# Side-chain edits in a minibinder against a DUF2442 protein

A helix-borne tryptophan stood out in the binding site of the target, a DUF2442 domain-containing protein from Bacillota. The site also took in hydrophobic residues near the N-terminus, a stretch of strand and several charged side chains. All structures and binding outcomes here were computational predictions, and none was measured experimentally.

Target sequence: MESNLIPDKVKEYFIKGPRKIKNIIPNDDYTLTIVFDNEEIRLYDMSNSLFGVFEVLKDIDRFKQVFIDESGNIAWDIDKNVDSTIVWNNRIDICRDSAYMDSVQKTPGV

Starting minibinder, 74 residues: MQYIRARADGVEGLLFRDENDNLQFIPDSGRAARLLRERDDSVTFEYDGREITIRPKDLDSNRKSAPELGLRLN

The predicted pose of the binder on its target:
Amino acid sequence: MESNLIPDKVKEYFIKGPRKIKNIIPNDDYTLTIVFDNEEIRLYDMSNSLFGVFEVLKDIDRFKQVFIDESGNIAWDIDKNVDSTIVWNNRIDICRDSAYMDSVQKTPGV
Amino acid sequence: MQYIRARADGVEGLLFRDENDNLQFIPDSGRAARLLRERDDSVTFEYDGREITIRPKDLDSNRKSAPELGLRLN
Repeated sequence: MESNLIPDKVKEYFIKGPRKIKNIIPNDDYTLTIVFDNEEIRLYDMSNSLFGVFEVLKDIDRFKQVFIDESGNIAWDIDKNVDSTIVWNNRIDICRDSAYMDSVQKTPGV
Repeated sequence: MQYIRARADGVEGLLFRDENDNLQFIPDSGRAARLLRERDDSVTFEYDGREITIRPKDLDSNRKSAPELGLRLN
């Protein structure tokens, strides 16, 4: 008998079906307001994650240059003068599934 | 826990290590694939009677994190 310990939030995510990002709005407090394809609006908080490869995003102007890449993931380019299709490590990204599973539903009026 | 989207052999899904450090691959169908083997530069799962081999080049993002998933960049 095989035992498989898939986390509950991953199971719940696939019950609802994988989500796609429709829009990303960067906020001044290092959070992202993310609109998903099912019209859910969620808050993705990066304020405690700005170390390692993400350290460059402590610059709020860089953080605000977030975009949705060709694969539908959250992305930034470290140096805008470098072609990230050639220099692959110039791209910082977060997969859209992490964006959904590690975000919280945004409460209206907050 | 770090989740990475992978696309290999015509199957797209989510690759991650669970809390017990077991490597998991869940295709978008929501049915988990079965781990067959782990190698230094690839991991192979069975899904729908087929073998799916995921290499660092098959990851959508976070290629710098492939070693943490047991995949090497080469």

Each variant was made from the best design so far and compared with it.

## Leu73Trp

The takeaway for Leu73Trp was that predicted binding held about steady. Neither side chain at this binder loop position made lasting contact with the target, and leucine stayed.

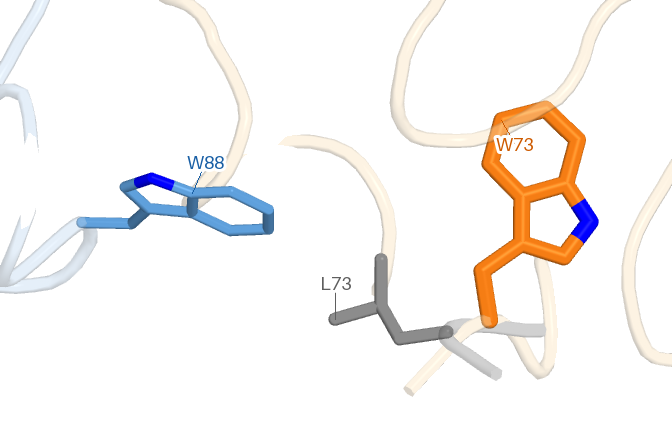
Leu73Trp with target Trp88, showing the old side chain in gray, the new in orange and the target residue in blue. The close-ups each come from a single predicted structure, whose polar contacts are dashed; the discussion ignores those that don't recur across predictions.

## Leu73Gln

Following Leu73Gln, the modeled complex was about equally stable. Polar glutamine found no consistent partner either, suggesting a tolerant position. The starting design remained the best so far.

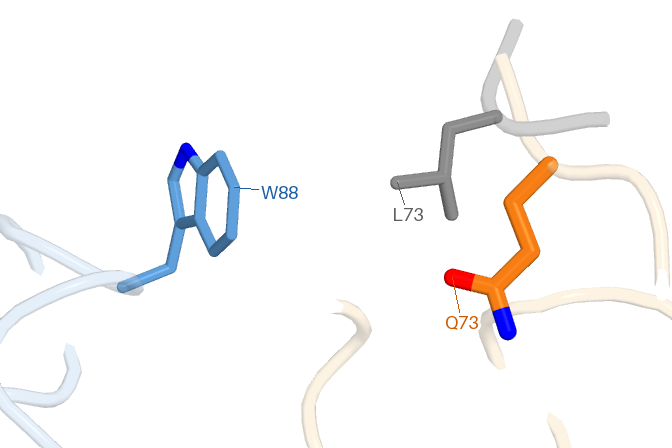
Leu73Gln with target Trp88.

## Arg5Glu + Asn20Phe + Lys64Met

When Arg5Glu + Asn20Phe + Lys64Met was introduced, predicted binding declined sharply, and the binder could not be placed reliably. Arg5, on its first strand, had formed a salt bridge with target Asp97, which glutamate would probably repel. In the binder's loops, Lys64 had hydrogen-bonded to the backbone of target Asn89, and Asn20 had grazed target Leu5. The effects could not be separated, and no edit was kept.

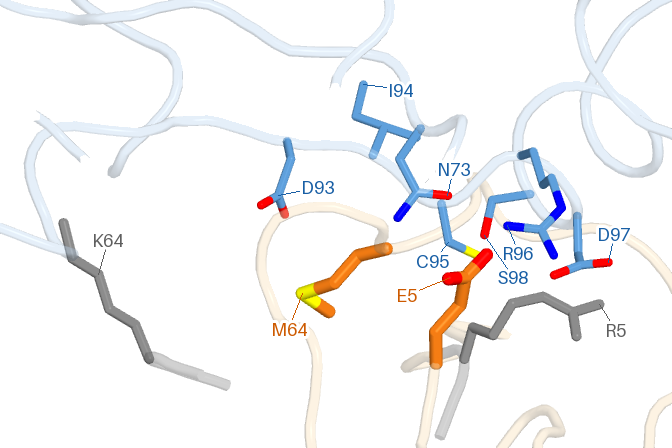
Lys64Met and Arg5Glu laid onto the earlier design's pose, with target Asn73 and Asp93 through Ser98.

## Asp60Thr + Ser65Leu

When Asp60Thr + Ser65Leu was modeled, the complex was stabilized, and both loop edits were carried forward. Binder Asp60 had only brushed target Ser71, Asn73 and Asp93, whereas Thr60 hydrogen-bonded through its backbone to Asn73. Binder Asn62 also gained hydrogen bonds to the backbone of target Asp93 and Cys95. Removing a negative charge near Asp93 may have let the loop settle, although Leu65, which made no steady contact, could have helped indirectly.

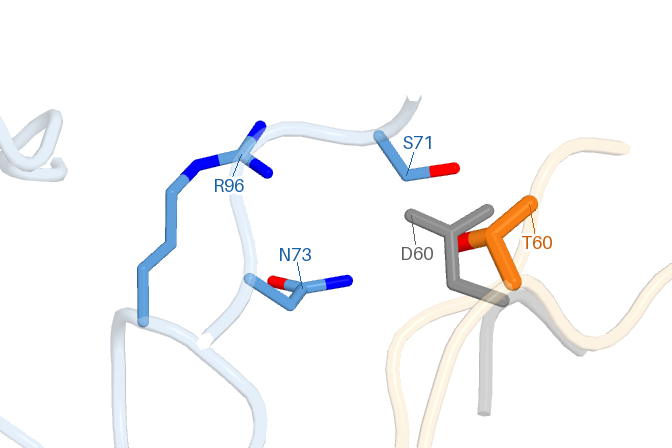
Asp60Thr with target Ser71, Asn73 and Arg96.

## Arg5Phe + Ser61Val

Next to the best design so far, Arg5Phe + Ser61Val was predicted to bind far worse, and it was dropped. No dependable pose emerged. Phenylalanine could not replace the salt bridge to target Asp97, and branched valine may have crowded the spot where binder Ser61 had rested on target Cys95.

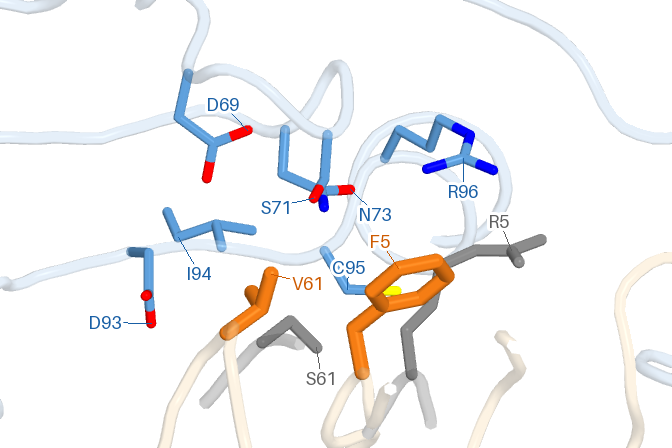
Arg5Phe and Ser61Val with target residues including Asn73, Cys95 and Arg96.

## Ile26Val + Asp28Thr + Asn62Val

The predicted interaction between the target and the Ile26Val + Asp28Thr + Asn62Val variant suffered greatly, leaving the pose uncertain. Binder Ile26 had covered target Ile6 and Phe14, and binder Asp28 had touched target Pro18. Valine could not reproduce the side-chain hydrogen bonds of binder Asn62, a plausible but unisolated cause. None of the edits was retained.

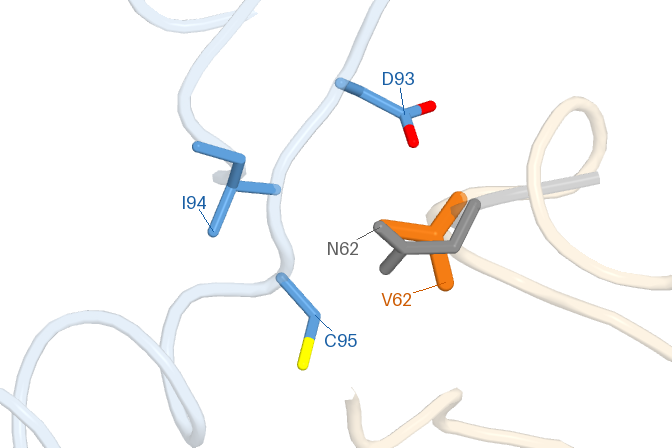
Asn62Val with target Asp93, Ile94 and Cys95.

## Tyr3Ile + Arg5Phe

For Tyr3Ile + Arg5Phe, the upshot was that computed binding deteriorated severely. The variant had no convincing placement and was set aside. Binder Tyr3 had lain against target Val10, Ser98 and Met101, so the pair removed both that ring and the charge facing target Asp97.

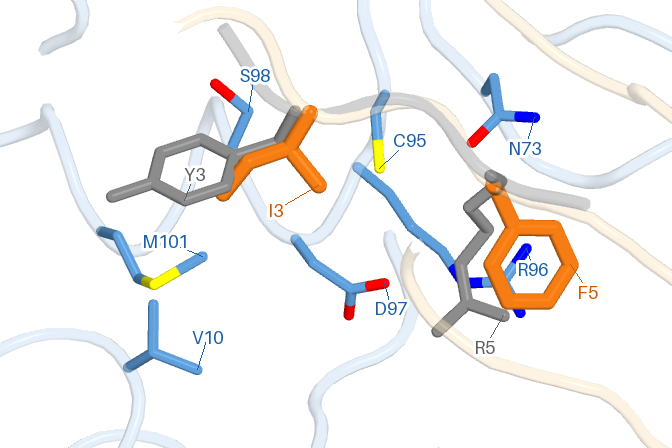
Tyr3Ile and Arg5Phe with target residues including Val10, Asp97 and Met101.

## Arg5Glu + Arg34Leu

Following Arg5Glu + Arg34Leu, the predicted complex was far less stable, with no trustworthy pose, and neither edit was kept. Arg34, on the binder's fourth strand, had made no regular target contact. That pointed to the charge reversal opposite target Asp97, though an effect of Leu34 on the binder's fold remained possible.

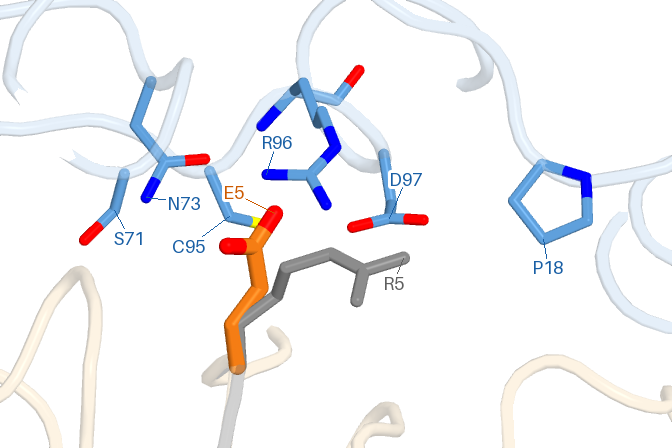
Arg5Glu laid onto the earlier design's pose, with target residues including Cys95, Arg96 and Asp97.

## Gln24Trp + Ile26Val + Leu65Gln

When Gln24Trp + Ile26Val + Leu65Gln entered the best design so far, predicted binding improved, and all three were carried forward. On the binder's third strand, Gln24 had met only target Ile6, while Trp24 spread across Asn4, Leu5 and Ile6. The shorter Val26 kept target Phe14 but lost Ile6, and binder Gln65 reached target Val53. The broad indole ring and the new loop contact may together have outweighed that loss.

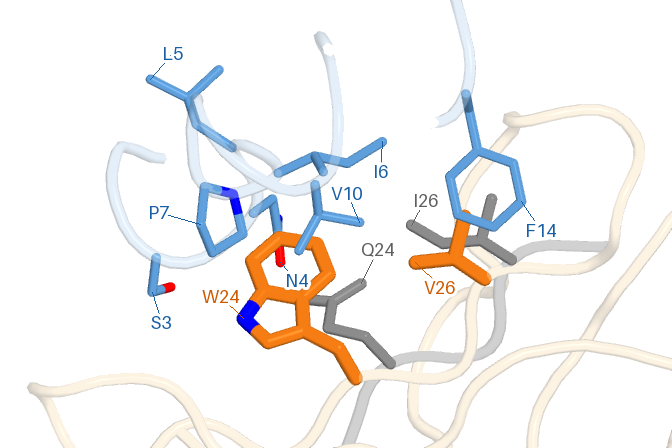
Gln24Trp and Ile26Val with target residues including Asn4, Leu5, Ile6 and Phe14.

## Asp28Pro + Asn62Arg

When Asp28Pro + Asn62Arg was modeled, the complex was strongly destabilized, and the pair was discarded. Binder Arg62 gained a salt bridge with target Glu70, but lay close to the like charge of target Arg91 and lost asparagine's hydrogen bonds to the backbone of target Asp93 and Cys95. This was apparently a poor trade, although binder Pro28, now against target Phe14, may also have strained its loop.

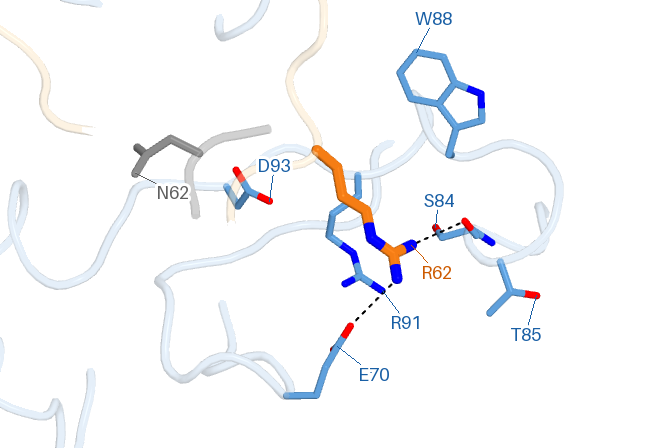
Asn62Arg, with the old binder laid onto the new pose, and target residues including Glu70, Arg91 and Asp93.

## Glu12Pro + Arg63Ala

Beside the best design so far, Glu12Pro + Arg63Ala was expected to bind worse and was not kept. Binder Glu12's salt bridge with target Arg96 disappeared, as did binder Arg63's packing against target Trp88. Binder Asn62 also lost its hold on the target backbone, suggesting that the disturbance spread beyond the edited positions.

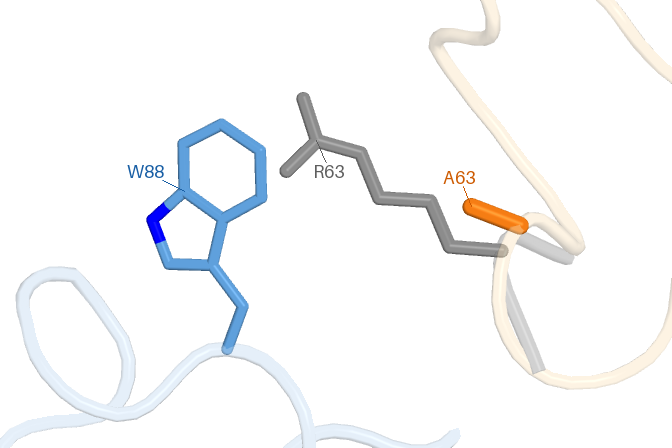
Arg63Ala with target Trp88.

## Glu12Trp

The computed interaction between the target and the Glu12Trp variant suffered, so glutamate stayed. Tryptophan on the binder's second strand gave up the salt bridge to target Arg96 and found no steady replacement, while binder Arg5 stopped leaning on that arginine. This single edit supported the value of an acid opposite Arg96.

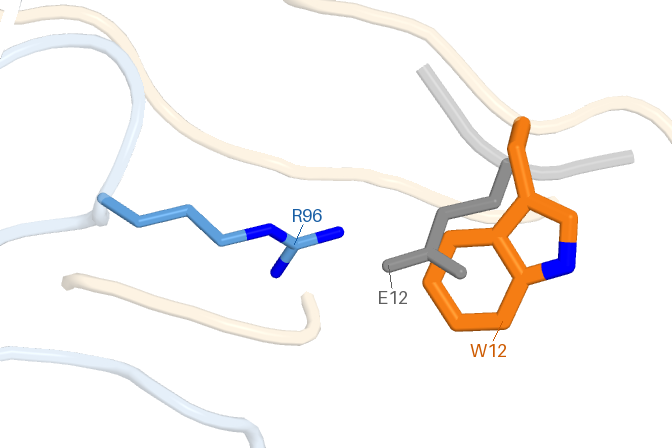
Glu12Trp with target Arg96.

## Asn22Tyr + Val26Ile

The takeaway for Asn22Tyr + Val26Ile was improved predicted binding, and both third-strand edits were adopted. Binder Asn22 had scarcely reached target Ser3, whereas Tyr22 lay against target Asn4. Restored Ile26 again spanned target Ile6 and Phe14. Fuller coverage of the target's N-terminal region probably helped, but neither edit could be credited alone.

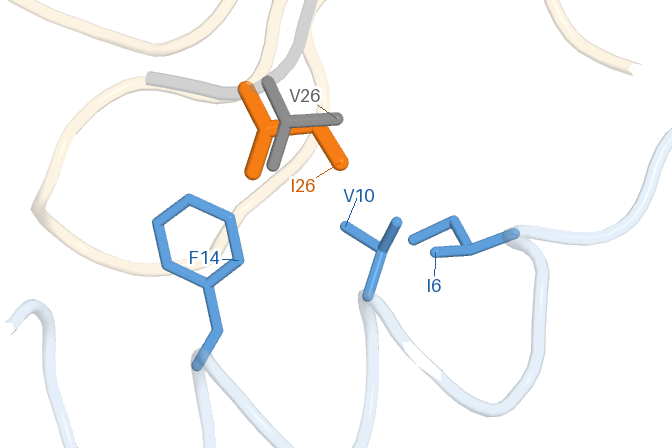
Val26Ile with target Ile6, Val10 and Phe14.

## Trp24Tyr + Lys64Ile

Following Trp24Tyr + Lys64Ile, the modeled complex was less stable, and the edits were left behind. Binder Tyr24 added a hydrogen bond to the backbone of target Leu5, but binder positions 22 and 24 both lost target Asn4. Binder Ile64 packed against target Val53, Trp88 and Asn89 without lysine's hydrogen bond to the Asn89 backbone. Either loss could have explained the decline.

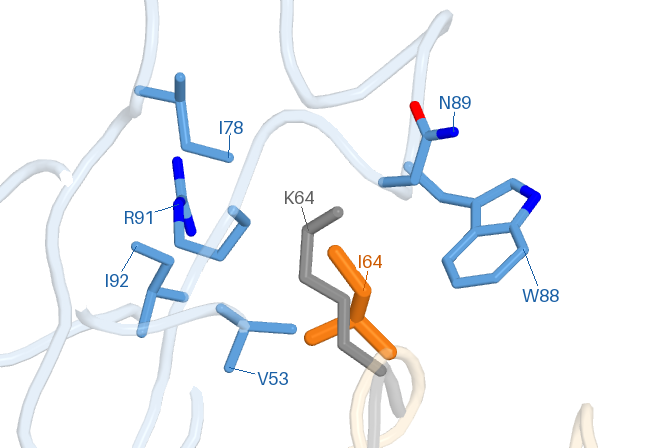
Lys64Ile with target residues including Val53, Trp88 and Asn89.

## Ile4Phe

When Ile4Phe was introduced, predicted binding improved, and the edit was kept. Both side chains at this first-strand position merely skimmed target Cys95, so direct contact did not explain the gain. Binder Ser61 newly met target Asn73 while binder Ala32 left target Ile6, perhaps reflecting a small shift in how the binder sat.

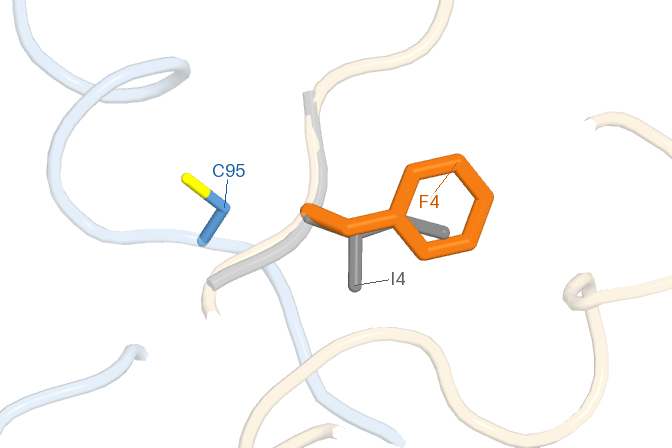
Ile4Phe with target Cys95.

## Arg63Pro

When Arg63Pro was modeled, the complex was greatly destabilized, so arginine stayed. Proline still touched target Trp88, but binder Arg5 lost packing against target Cys95 and Asp97, and binder Ser61 lost target Asn73. Proline's constrained backbone may have reshaped the loop and unsettled other parts of the interface.

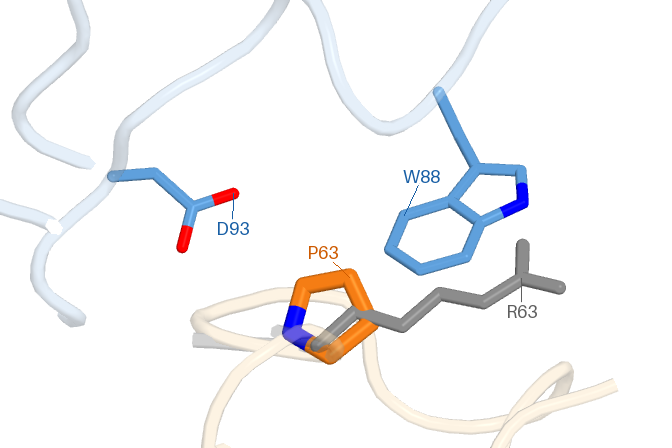
Arg63Pro with target Trp88 and Asp93.

## Tyr3Arg + Asn62Val + Gln65Ser

Next to the best design so far, Tyr3Arg + Asn62Val + Gln65Ser was predicted to bind far worse and was not retained. Binder Arg3 formed a salt bridge with target Asp102, but left target Val10 and approached the like charge of target Lys9. Val62 lost the hydrogen bonds to target Asp93 and Cys95, and Ser65 lost target Val53 and Phe54. Any of these changes could have contributed.

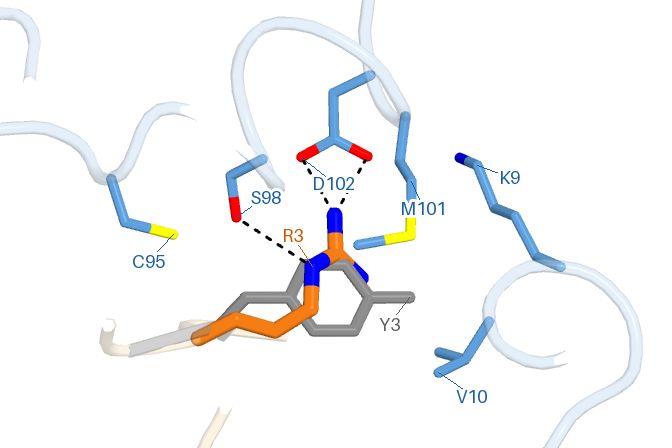
Tyr3Arg with target residues including Lys9, Val10 and Asp102.

## The overall best design

The best design differed from the start by Ile4Phe + Asn22Tyr + Gln24Trp + Asp60Thr + Ser65Gln. Its predicted binding was far better, and its interface was modeled with confidence.

Final sequence: MQYFRARADGVEGLLFRDENDYLWFIPDSGRAARLLRERDDSVTFEYDGREITIRPKDLTSNRKQAPELGLRLN

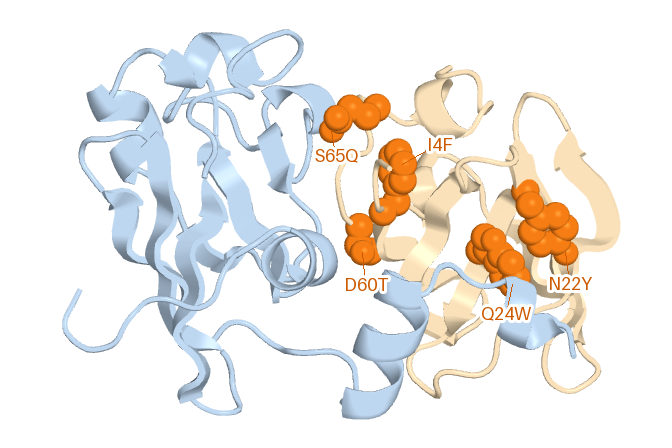
The whole final complex, with the target in pale blue, the binder in pale orange and side chains that differ from the start as orange spheres.

## What this target wants from a binder

The predictions favored complementary charges, with binder Arg5 facing target Asp97 and binder Glu12 facing target Arg96. They also favored broad, largely hydrophobic coverage of target Leu5, Ile6, Pro7, Val10, Phe14 and Met101, supplied by binder Tyr3, Leu14, Phe16, Trp24 and Ile26. Phenylalanine was preferred to isoleucine at binder position 4, for unclear reasons.

In the binder loop from 60 to 65, the favored arrangement combined hydrogen bonds with packing. Uncharged Thr60 and small Ser61 lay by target Asn73, and the side chains of Asn62 and Lys64 bonded to the target backbone. The long side chains of binder Arg63 and Gln65 rested on target Trp88 and on target Val53 and Phe54, respectively.

The predictions argued against proline at binder position 63 and against losing the acid at 12. Every variant that replaced binder Arg5 or Asn62 fared far worse, though always alongside other edits, and new salt bridges did not rescue variants that gave up Asn62's hydrogen bonds to the target backbone.